# Side-chain substitutions in a minibinder against TsaE

The target was the tRNA threonylcarbamoyladenosine biosynthesis protein TsaE.

Target sequence: MGVQEQIVYIKNEHDTEEFGMKLASSLEPGDIVALIGDLGTGKTTLTKYIAKGLGVTENIDSPTFNIVKEHKSGIIPLFHFDVYRLSSGDELLDIGADEYFYSDGVCIIEWADIVADVVPEKAKVILIEYGEKQGERIYRCIF

Starting minibinder: MSRRERRRLRRRIRRALARLMARARRGRDTDAIAEAFRDALAFQRGIRAGDDEALEELYRRLVR

Predicted complex (target, then binder):
């Protein structure tokens, strides 16, 4: 069974906010969002708007050094991962990531390509690319 | 397939996925990254379903 790809064109940060709020409204306990993109493409910005849509009140910063940060102020617990510093999926599993993946919370994984081999098949995958003009992005959604 | 053989196949697939993804990431090749991620999702589906035939076919495709 093949996974279809959908392309979403993002003109500015308002479009990122709209996309993030809409995605958040569709998320259910246990969902996983896998974000892929180079440094500066807006993974954390999108994460901020998804978290806003979930009602999270804390500031959202990427947990590059801590790997995972929990946010429980919203309507569903949010587990925000940044795996940039990891070498493999095994390292992610060693810190107990499977407990988050199969919990009642929502996981957002930045740099998910680094750990692709351990990301559950249920994940909603978004590849973020720069678009043609300044500020533009292209989201390639596999879900 | 024996349990040992199944474990070995899954380990080989994970290594192949990691190599392909690392190459795609080094080249900043978004199409290759997307394809490698689709293969990783297929891997997880094969594991969940216990579908050794699907996993063998995936491995052959990855090492081609």
């Amino acid at each position: 069974m093949g996974v279809q790809e959908q392309i979403v064109y993002i003109k500015n940060e308002h479009d990122t906010e709209e996309f993030g709020m809409k995605l958040a409204s569709s998320l259910e306990p246990g969902d996983i969002v896998a974000l892929i993109g180079d440094l500066g493409t807006g993974k954390t910005t999108l994460t901020k708007y998804i978290a806003k849509g979930l009602g999270v009140t804390e500031n959202i910063d990427s947990p590059t050094f801590n790997i995972v940060k929990e946010h429980k102020s919203g309507i569903i617990p949010l587990f925000h991962f940044d795996v940039y510093r990891l070498s493999s999926g095994d390292e992610l599993l060693d810190i107990g990531a499977d407990e988050y993946f199969y919990s009642d919370g929502v996981c957002i994984i930045e740099w998910a390509d680094i750990v692709a081999d351990v990301v559950p098949e249920k994940a909603k995958v978004i590849l973020i690319e720069y678009g043609e003009k300044q500020g533009e992005r292209i989201y390639r959604c596999i879900f | 397939m024996s349990r040992r053989e199944r474990r070995r196949l899954r380990r080989r697939i994970r290594r192949a996925l990691a190599r392909l993804m690392a190459r795609a990431r080094r080249g900043r090749d978004t199409d290759a990254i997307a394809e490698a991620f689709r293969d990783a999702l297929a891997f997880q589906r094969g594991i969940r379903a216990g579908d050794d035939e699907a996993l063998e076919e995936l491995y052959r495709r990855l090492v081609r």

All structures and effects reported here were computed from a model and remain unverified by experiment.

## Asp31→Trp

Predicted affinity fell sharply with Asp31→Trp. In the reference, the best design so far, this residue of the binder's second helix formed a salt bridge with target Arg140. Tryptophan brought bulk and no charge, which may explain why the mutant could not be placed reliably on the target.

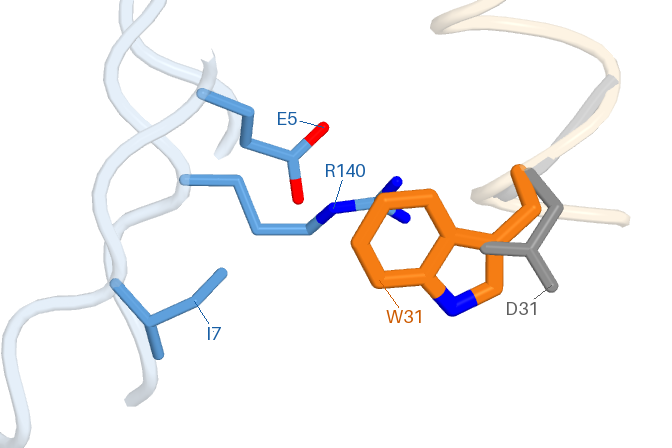
Asp31→Trp overlaid on the reference pose near target Glu5, Ile7 and Arg140, with the old side chain gray, the new one orange and target residues blue. Only one of the repeated predictions is pictured each time, with dashes for its possible hydrogen bonds; only those that persist from model to model count as bonds in the text.

## Thr30→Asp

Thr30→Asp was computed to be strongly unfavorable. The threonine, also in the second helix, had rested against target Glu129 and Arg140. Aspartate kept only the Glu129 contact and set one negative charge beside another, a likely source of repulsion. Binder Arg14 also lost its salt bridge to target Asp90.

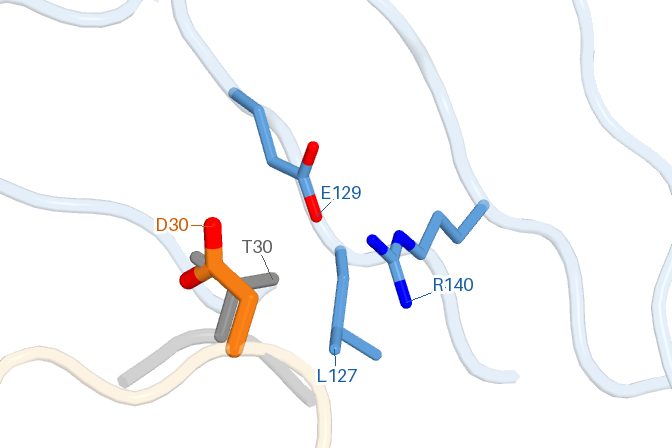
Thr30→Asp beside target Leu127, Glu129 and Arg140.

## Leu41→Thr

Leu41→Thr was predicted to be severely damaging. Farther along the second helix, leucine had lain against Glu121 in a target loop, and its replacement left no dependable model of the complex. Threonine is shorter, more polar and less suited to a helix, and any of these differences could have mattered.

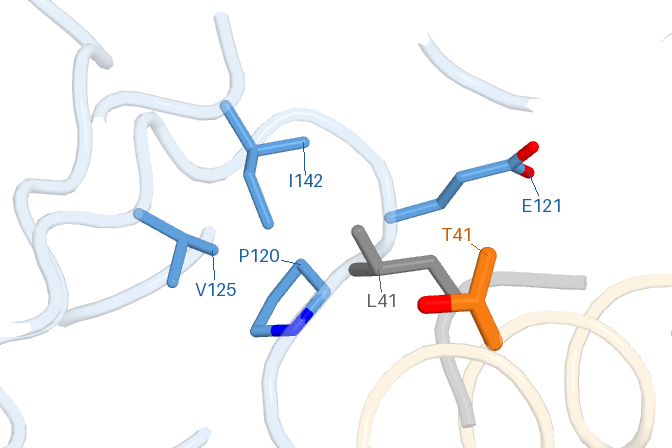
Leu41→Thr with target Pro120, Glu121, Val125 and Ile142.

## Gln44→Ala

Predicted affinity fell with Gln44→Ala, though less steeply than in the preceding mutants. Alanine preserved the contact with target Glu121 but could not replace the glutamine's hydrogen bond to the backbone of target Asp117. That bond probably helped secure the second helix to the loop. Binder Thr30 also lost contact with target Arg140.

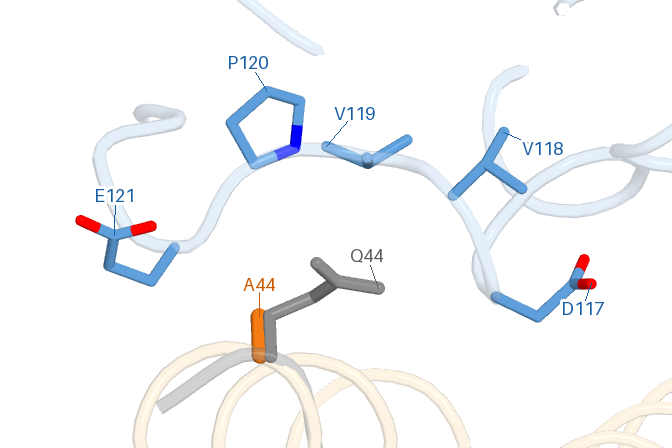
Gln44→Ala along the target segment from Asp117 to Glu121.

## Arg38→Glu

The charge reversal Arg38→Glu was predicted to be tolerated, with little net change. The binder's arginine had paired with target Glu5 while lying near the like charge of target Arg140. Glutamate removed both the attraction and the repulsion, which perhaps offset each other, and retained the contact with target Ile142. The reference was kept.

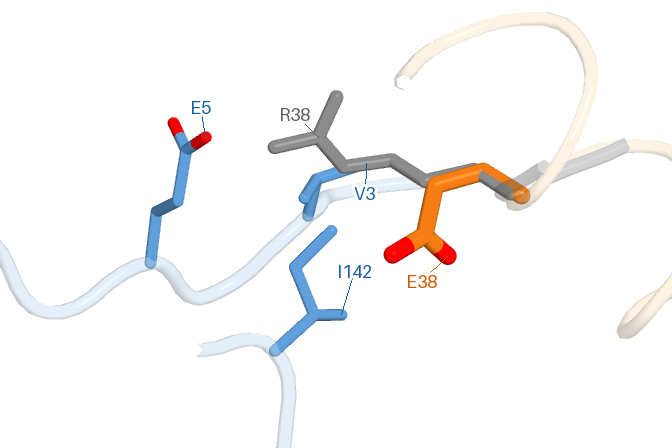
Arg38→Glu near target Val3, Glu5 and Ile142.

## Phe37→Tyr

Phe37→Tyr caused a large drop in predicted affinity, and the binding mode became uncertain. From the middle of the second helix, phenylalanine had nestled among target Ile36, Ala112, Asp113, Ala116, Val119 and Val125. This mostly nonpolar pocket probably offered neither room nor a hydrogen-bonding partner for the added hydroxyl.

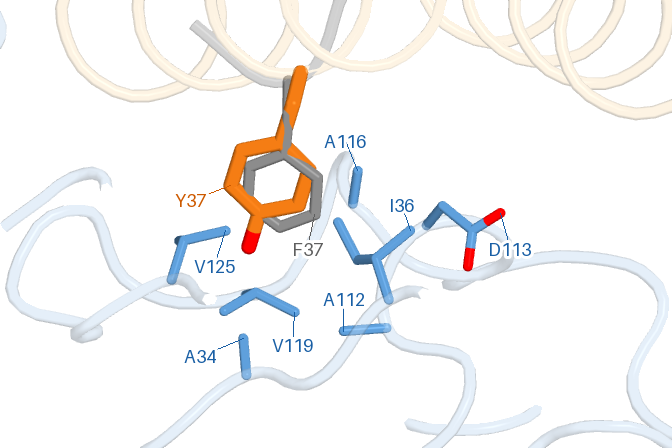
Phe37→Tyr among target Ala34, Ile36, Ala112, Asp113, Ala116, Val119 and Val125.

## Leu41→Tyr

Leu41→Tyr was computed to be highly unfavorable. The ring still met target Glu121, but binder Gln44 and Arg45 no longer leaned against that residue. New hydrogen bonds, from binder Thr30 to target Arg140 and from Gln44 to the backbone of target Val119, did not rescue the mutant. Together with the threonine result, this suggested a need for leucine's size and nonpolar character.

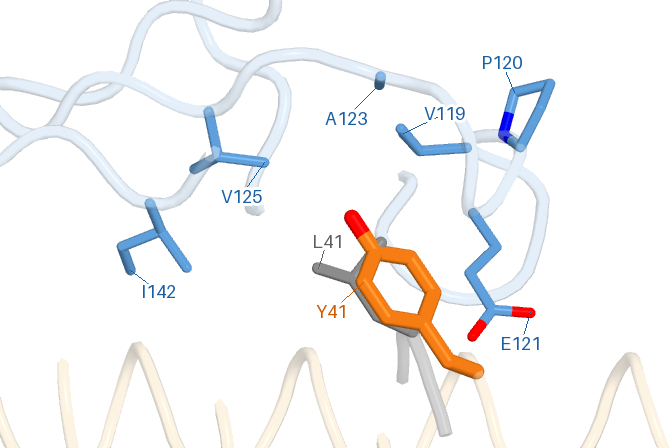
Leu41→Tyr with target Val119, Pro120, Glu121, Ala123, Val125 and Ile142.

## Ala34→Gln

In the binder's second helix, Ala34→Gln was predicted to be very damaging. Alanine had only grazed Leu127, Arg140 and Ile142 on the target's strands, and with glutamine no trustworthy arrangement emerged. A polar amide may have been a poor match for the hydrocarbon surface of those side chains.

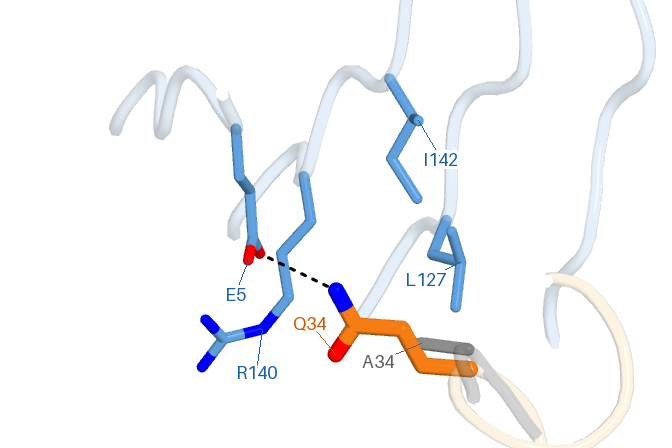
Ala34→Gln facing target Glu5, Leu127, Arg140 and Ile142.

## Arg25→His

Predicted affinity dropped steeply with Arg25→His, a substitution in the first helix. Arginine had stretched across target Asp113 and Ile114, forming a salt bridge with the aspartate. Histidine, shorter and usually uncharged, was unlikely to do the same, and the mutant's position on the target was left in doubt.

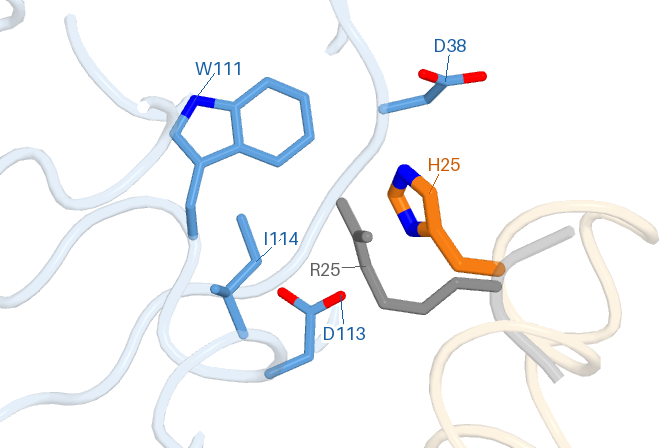
Arg25→His near target Asp38, Trp111, Asp113 and Ile114.

## Leu17→Phe

Leu17→Phe, also in the first helix, was computed to be markedly unfavorable. A glancing contact with target Asp117 became a fuller one, while binder Gln44 lost contact with target Glu121. An aromatic ring is an unpromising partner for a carboxylate, but these small changes did not explain the size of the loss.

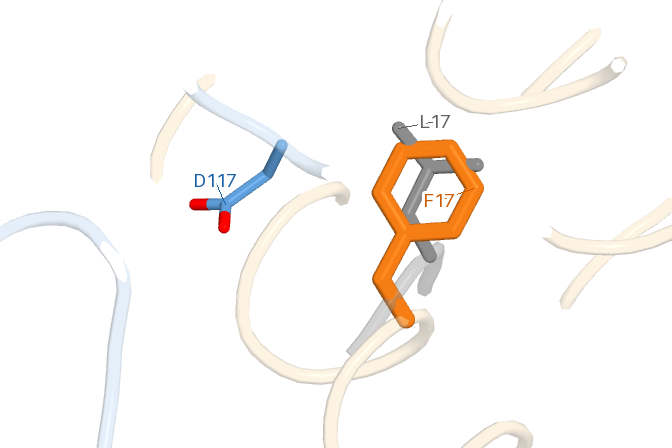
Leu17→Phe beside target Asp117.

## Ile33→Ala

Ile33→Ala lowered predicted affinity greatly and yielded no reliable complex. The isoleucine, in the second helix, had made only light contact with target Ile36, Asp113 and Leu127. Its bulk may have sheltered the nearby nonpolar interface or supported the binder's fold, although the contacts established neither role.

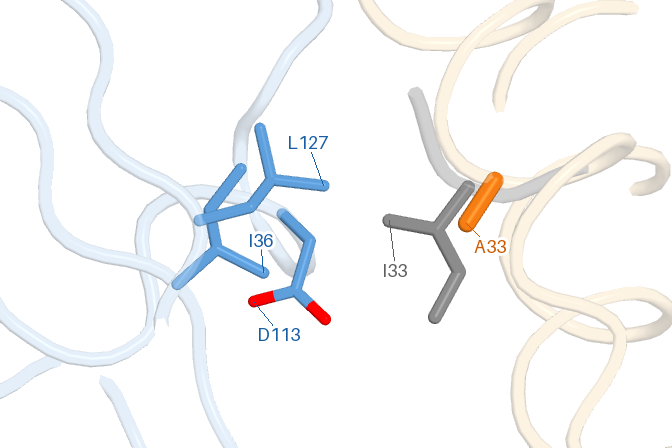
Ile33→Ala overlaid on the reference pose, with target Ile36, Asp113 and Leu127.

## Arg25→Phe

Arg25→Phe was predicted to be badly damaging. Phenylalanine could in principle cover target Ile114, but it had no charge to sustain the salt bridge with target Asp113. As with histidine, the model could not settle on how the mutant bound.

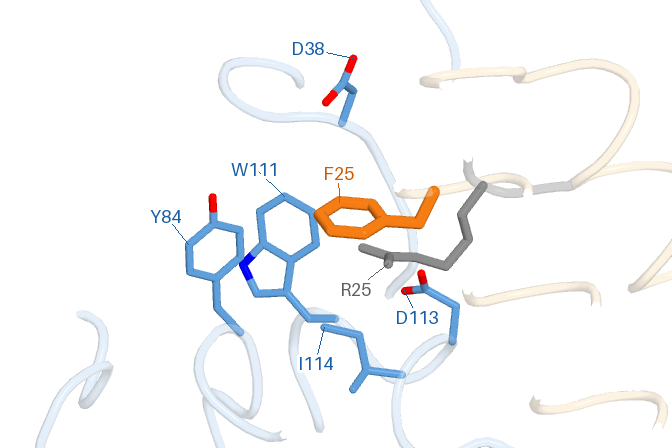
Arg25→Phe near target Asp38, Tyr84, Trp111, Asp113 and Ile114.

## Thr30→Asn

Predicted affinity rose with Thr30→Asn, and this mutant became the reference. Asparagine stayed against target Glu129 and exchanged the threonine's contact with target Arg140 for one with Leu127. The earlier aspartate had almost the same shape, so the contrast suggested that a neutral amide suited the neighborhood of Glu129 where a negative charge did not.

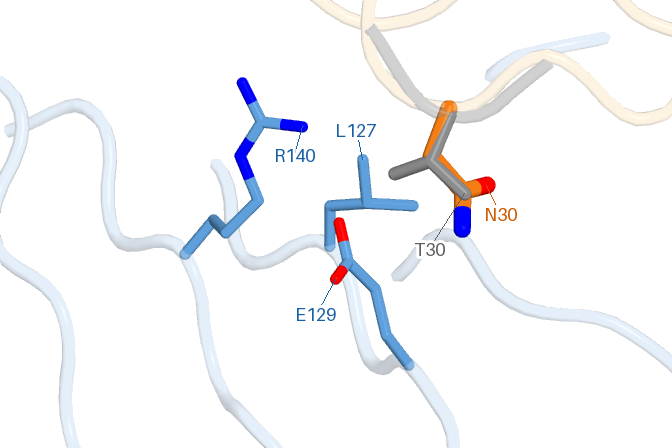
Thr30→Asn beside target Leu127, Glu129 and Arg140.

## Arg48→Lys

Arg48→Lys, late in the second helix, was computed to be essentially neutral and was not adopted. Lysine maintained the salt bridge with target Glu121, so a positive charge on a long, flexible chain appeared sufficient here.

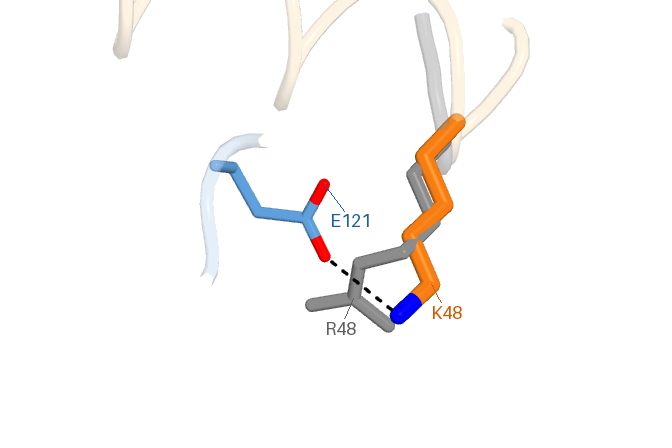
Arg48→Lys with target Glu121.

## Phe37→Val

Predicted affinity fell a long way with Phe37→Val. Valine touched target Val125 and Ile142 but abandoned the rest of the ring's pocket. Binder Arg14 also lost its salt bridge to target Asp117, and binder Asn30 parted from target Leu127. Since tyrosine had fared poorly too, the pocket appeared to need a side chain both large and wholly nonpolar.

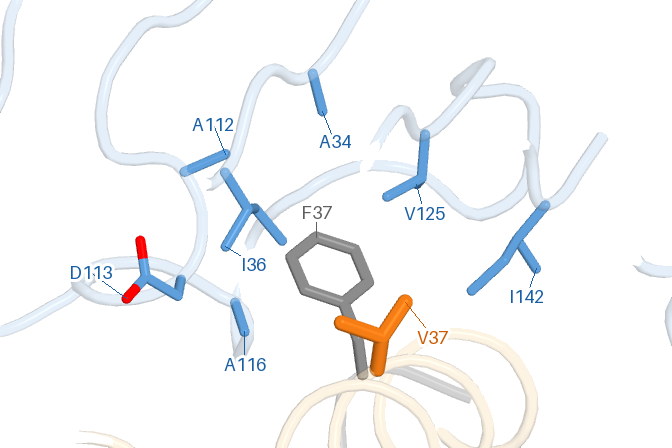
Phe37→Val among target Ala34, Ile36, Ala112, Asp113, Ala116, Val125 and Ile142.

## Arg45→His

Arg45→His was predicted to be tolerated, without appreciable benefit, and the reference stood. Histidine kept this second-helix position in contact with target Glu121 and added hydrogen bonding to it, including through backbone. Such bonds may have done little more than replace bonds to water.

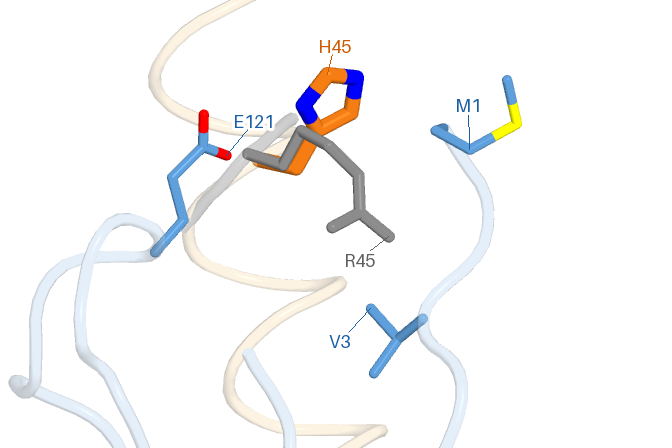
Arg45→His near target Met1, Val3 and Glu121.

## Arg25→Trp

Arg25→Trp was computed to be deeply unfavorable, with no credible placement of the binder. Rings of different sizes had now all been poor substitutes at this position. The simplest inference was that target Asp113 and Ile114 called for arginine's combination of flexible reach and positive charge.

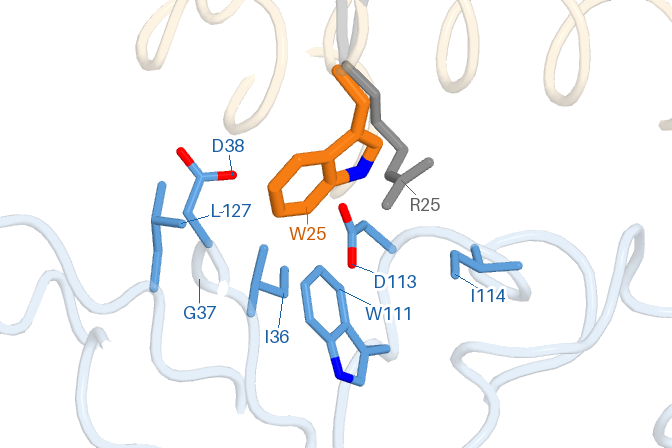
Arg25→Trp overlaid on the reference pose, with target Ile36, Gly37, Asp38, Trp111, Asp113, Ile114 and Leu127.

## Ala34→Leu

Ala34→Leu was predicted to be advantageous and joined Asn30 in a new reference. Leucine pressed against target Leu127 and Arg140, which alanine had scarcely reached. Binder Ile33 closed onto target Ile36 and Leu127, and binder Asn30 gained a hydrogen bond to target Glu129. Binder Arg38 lost its salt bridge to target Glu5 but also moved clear of Arg140. Given the result with glutamine, the gain probably came from filling the space with nonpolar bulk.

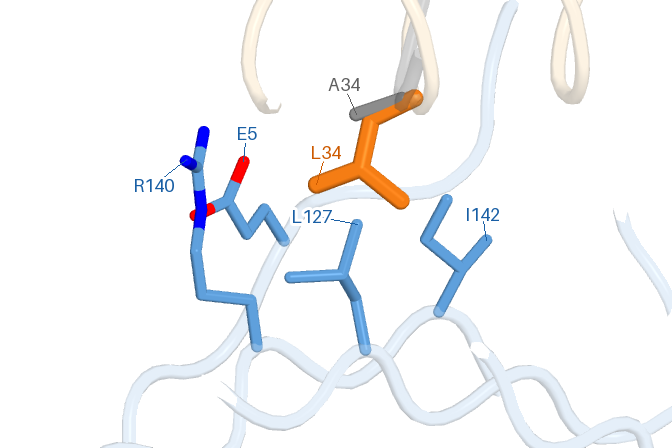
Ala34→Leu facing target Glu5, Leu127, Arg140 and Ile142.

## Arg28→Gln

Arg28→Gln left predicted affinity about level and was not carried forward. In the loop between the binder's helices, arginine had formed a salt bridge with target Asp38, whereas glutamine merely brushed that residue. An ion pair offered by a flexible loop may have contributed little.

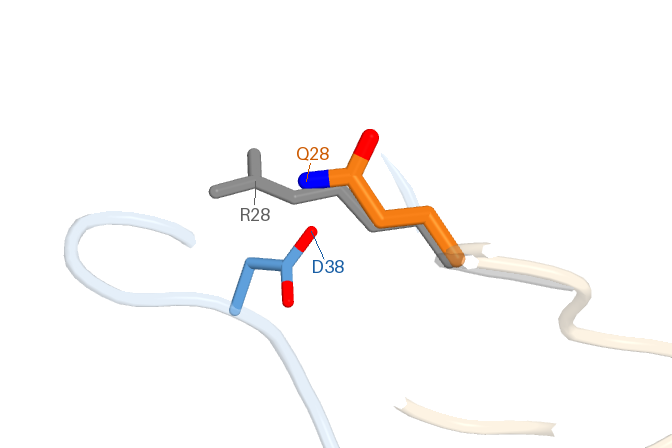
Arg28→Gln beside target Asp38.

## The final design and the preferences of TsaE

The best design carried Thr30→Asn + Ala34→Leu. Its predicted affinity was far above that of the starting design, and its interface was modelled with confidence.

Final minibinder: MSRRERRRLRRRIRRALARLMARARRGRDNDAILEAFRDALAFQRGIRAGDDEALEELYRRLVR

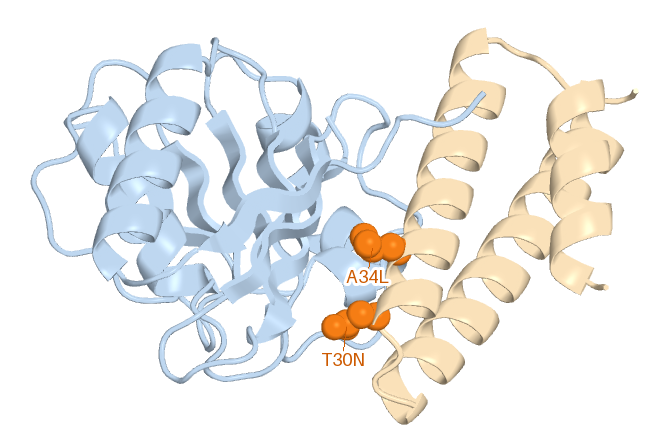
The final complex, with the target pale blue, the binder pale orange and the substituted side chains Asn30 and Leu34 as orange spheres.

The predictions favored a nonpolar face on the binder's second helix. Phe37 filled the pocket lined by target Ile36, Ala112, Ala116, Val119 and Val125, while Ile33 and Leu34 covered target Leu127 and Leu41 lay against target Glu121. Shrinking the side chain at binder position 33, 37 or 41 was costly, as was introducing a polar group at 34, 37 or 41.

Around this face, the model preferred specific polar partners: binder Arg25 for target Asp113, Asp31 for target Arg140, Gln44 for the backbone of target Asp117, and a neutral Asn30 for target Glu129. Binder Arg14 paired with target Asp90 and Asp117 but was never varied. Positions 28, 38, 45 and 48 of the binder each accepted the substitution tried, even where a salt bridge was lost. The predictions also argued against a negative charge at binder position 30, and against aromatic rings in place of Leu17, Arg25, Asp31 or Leu41.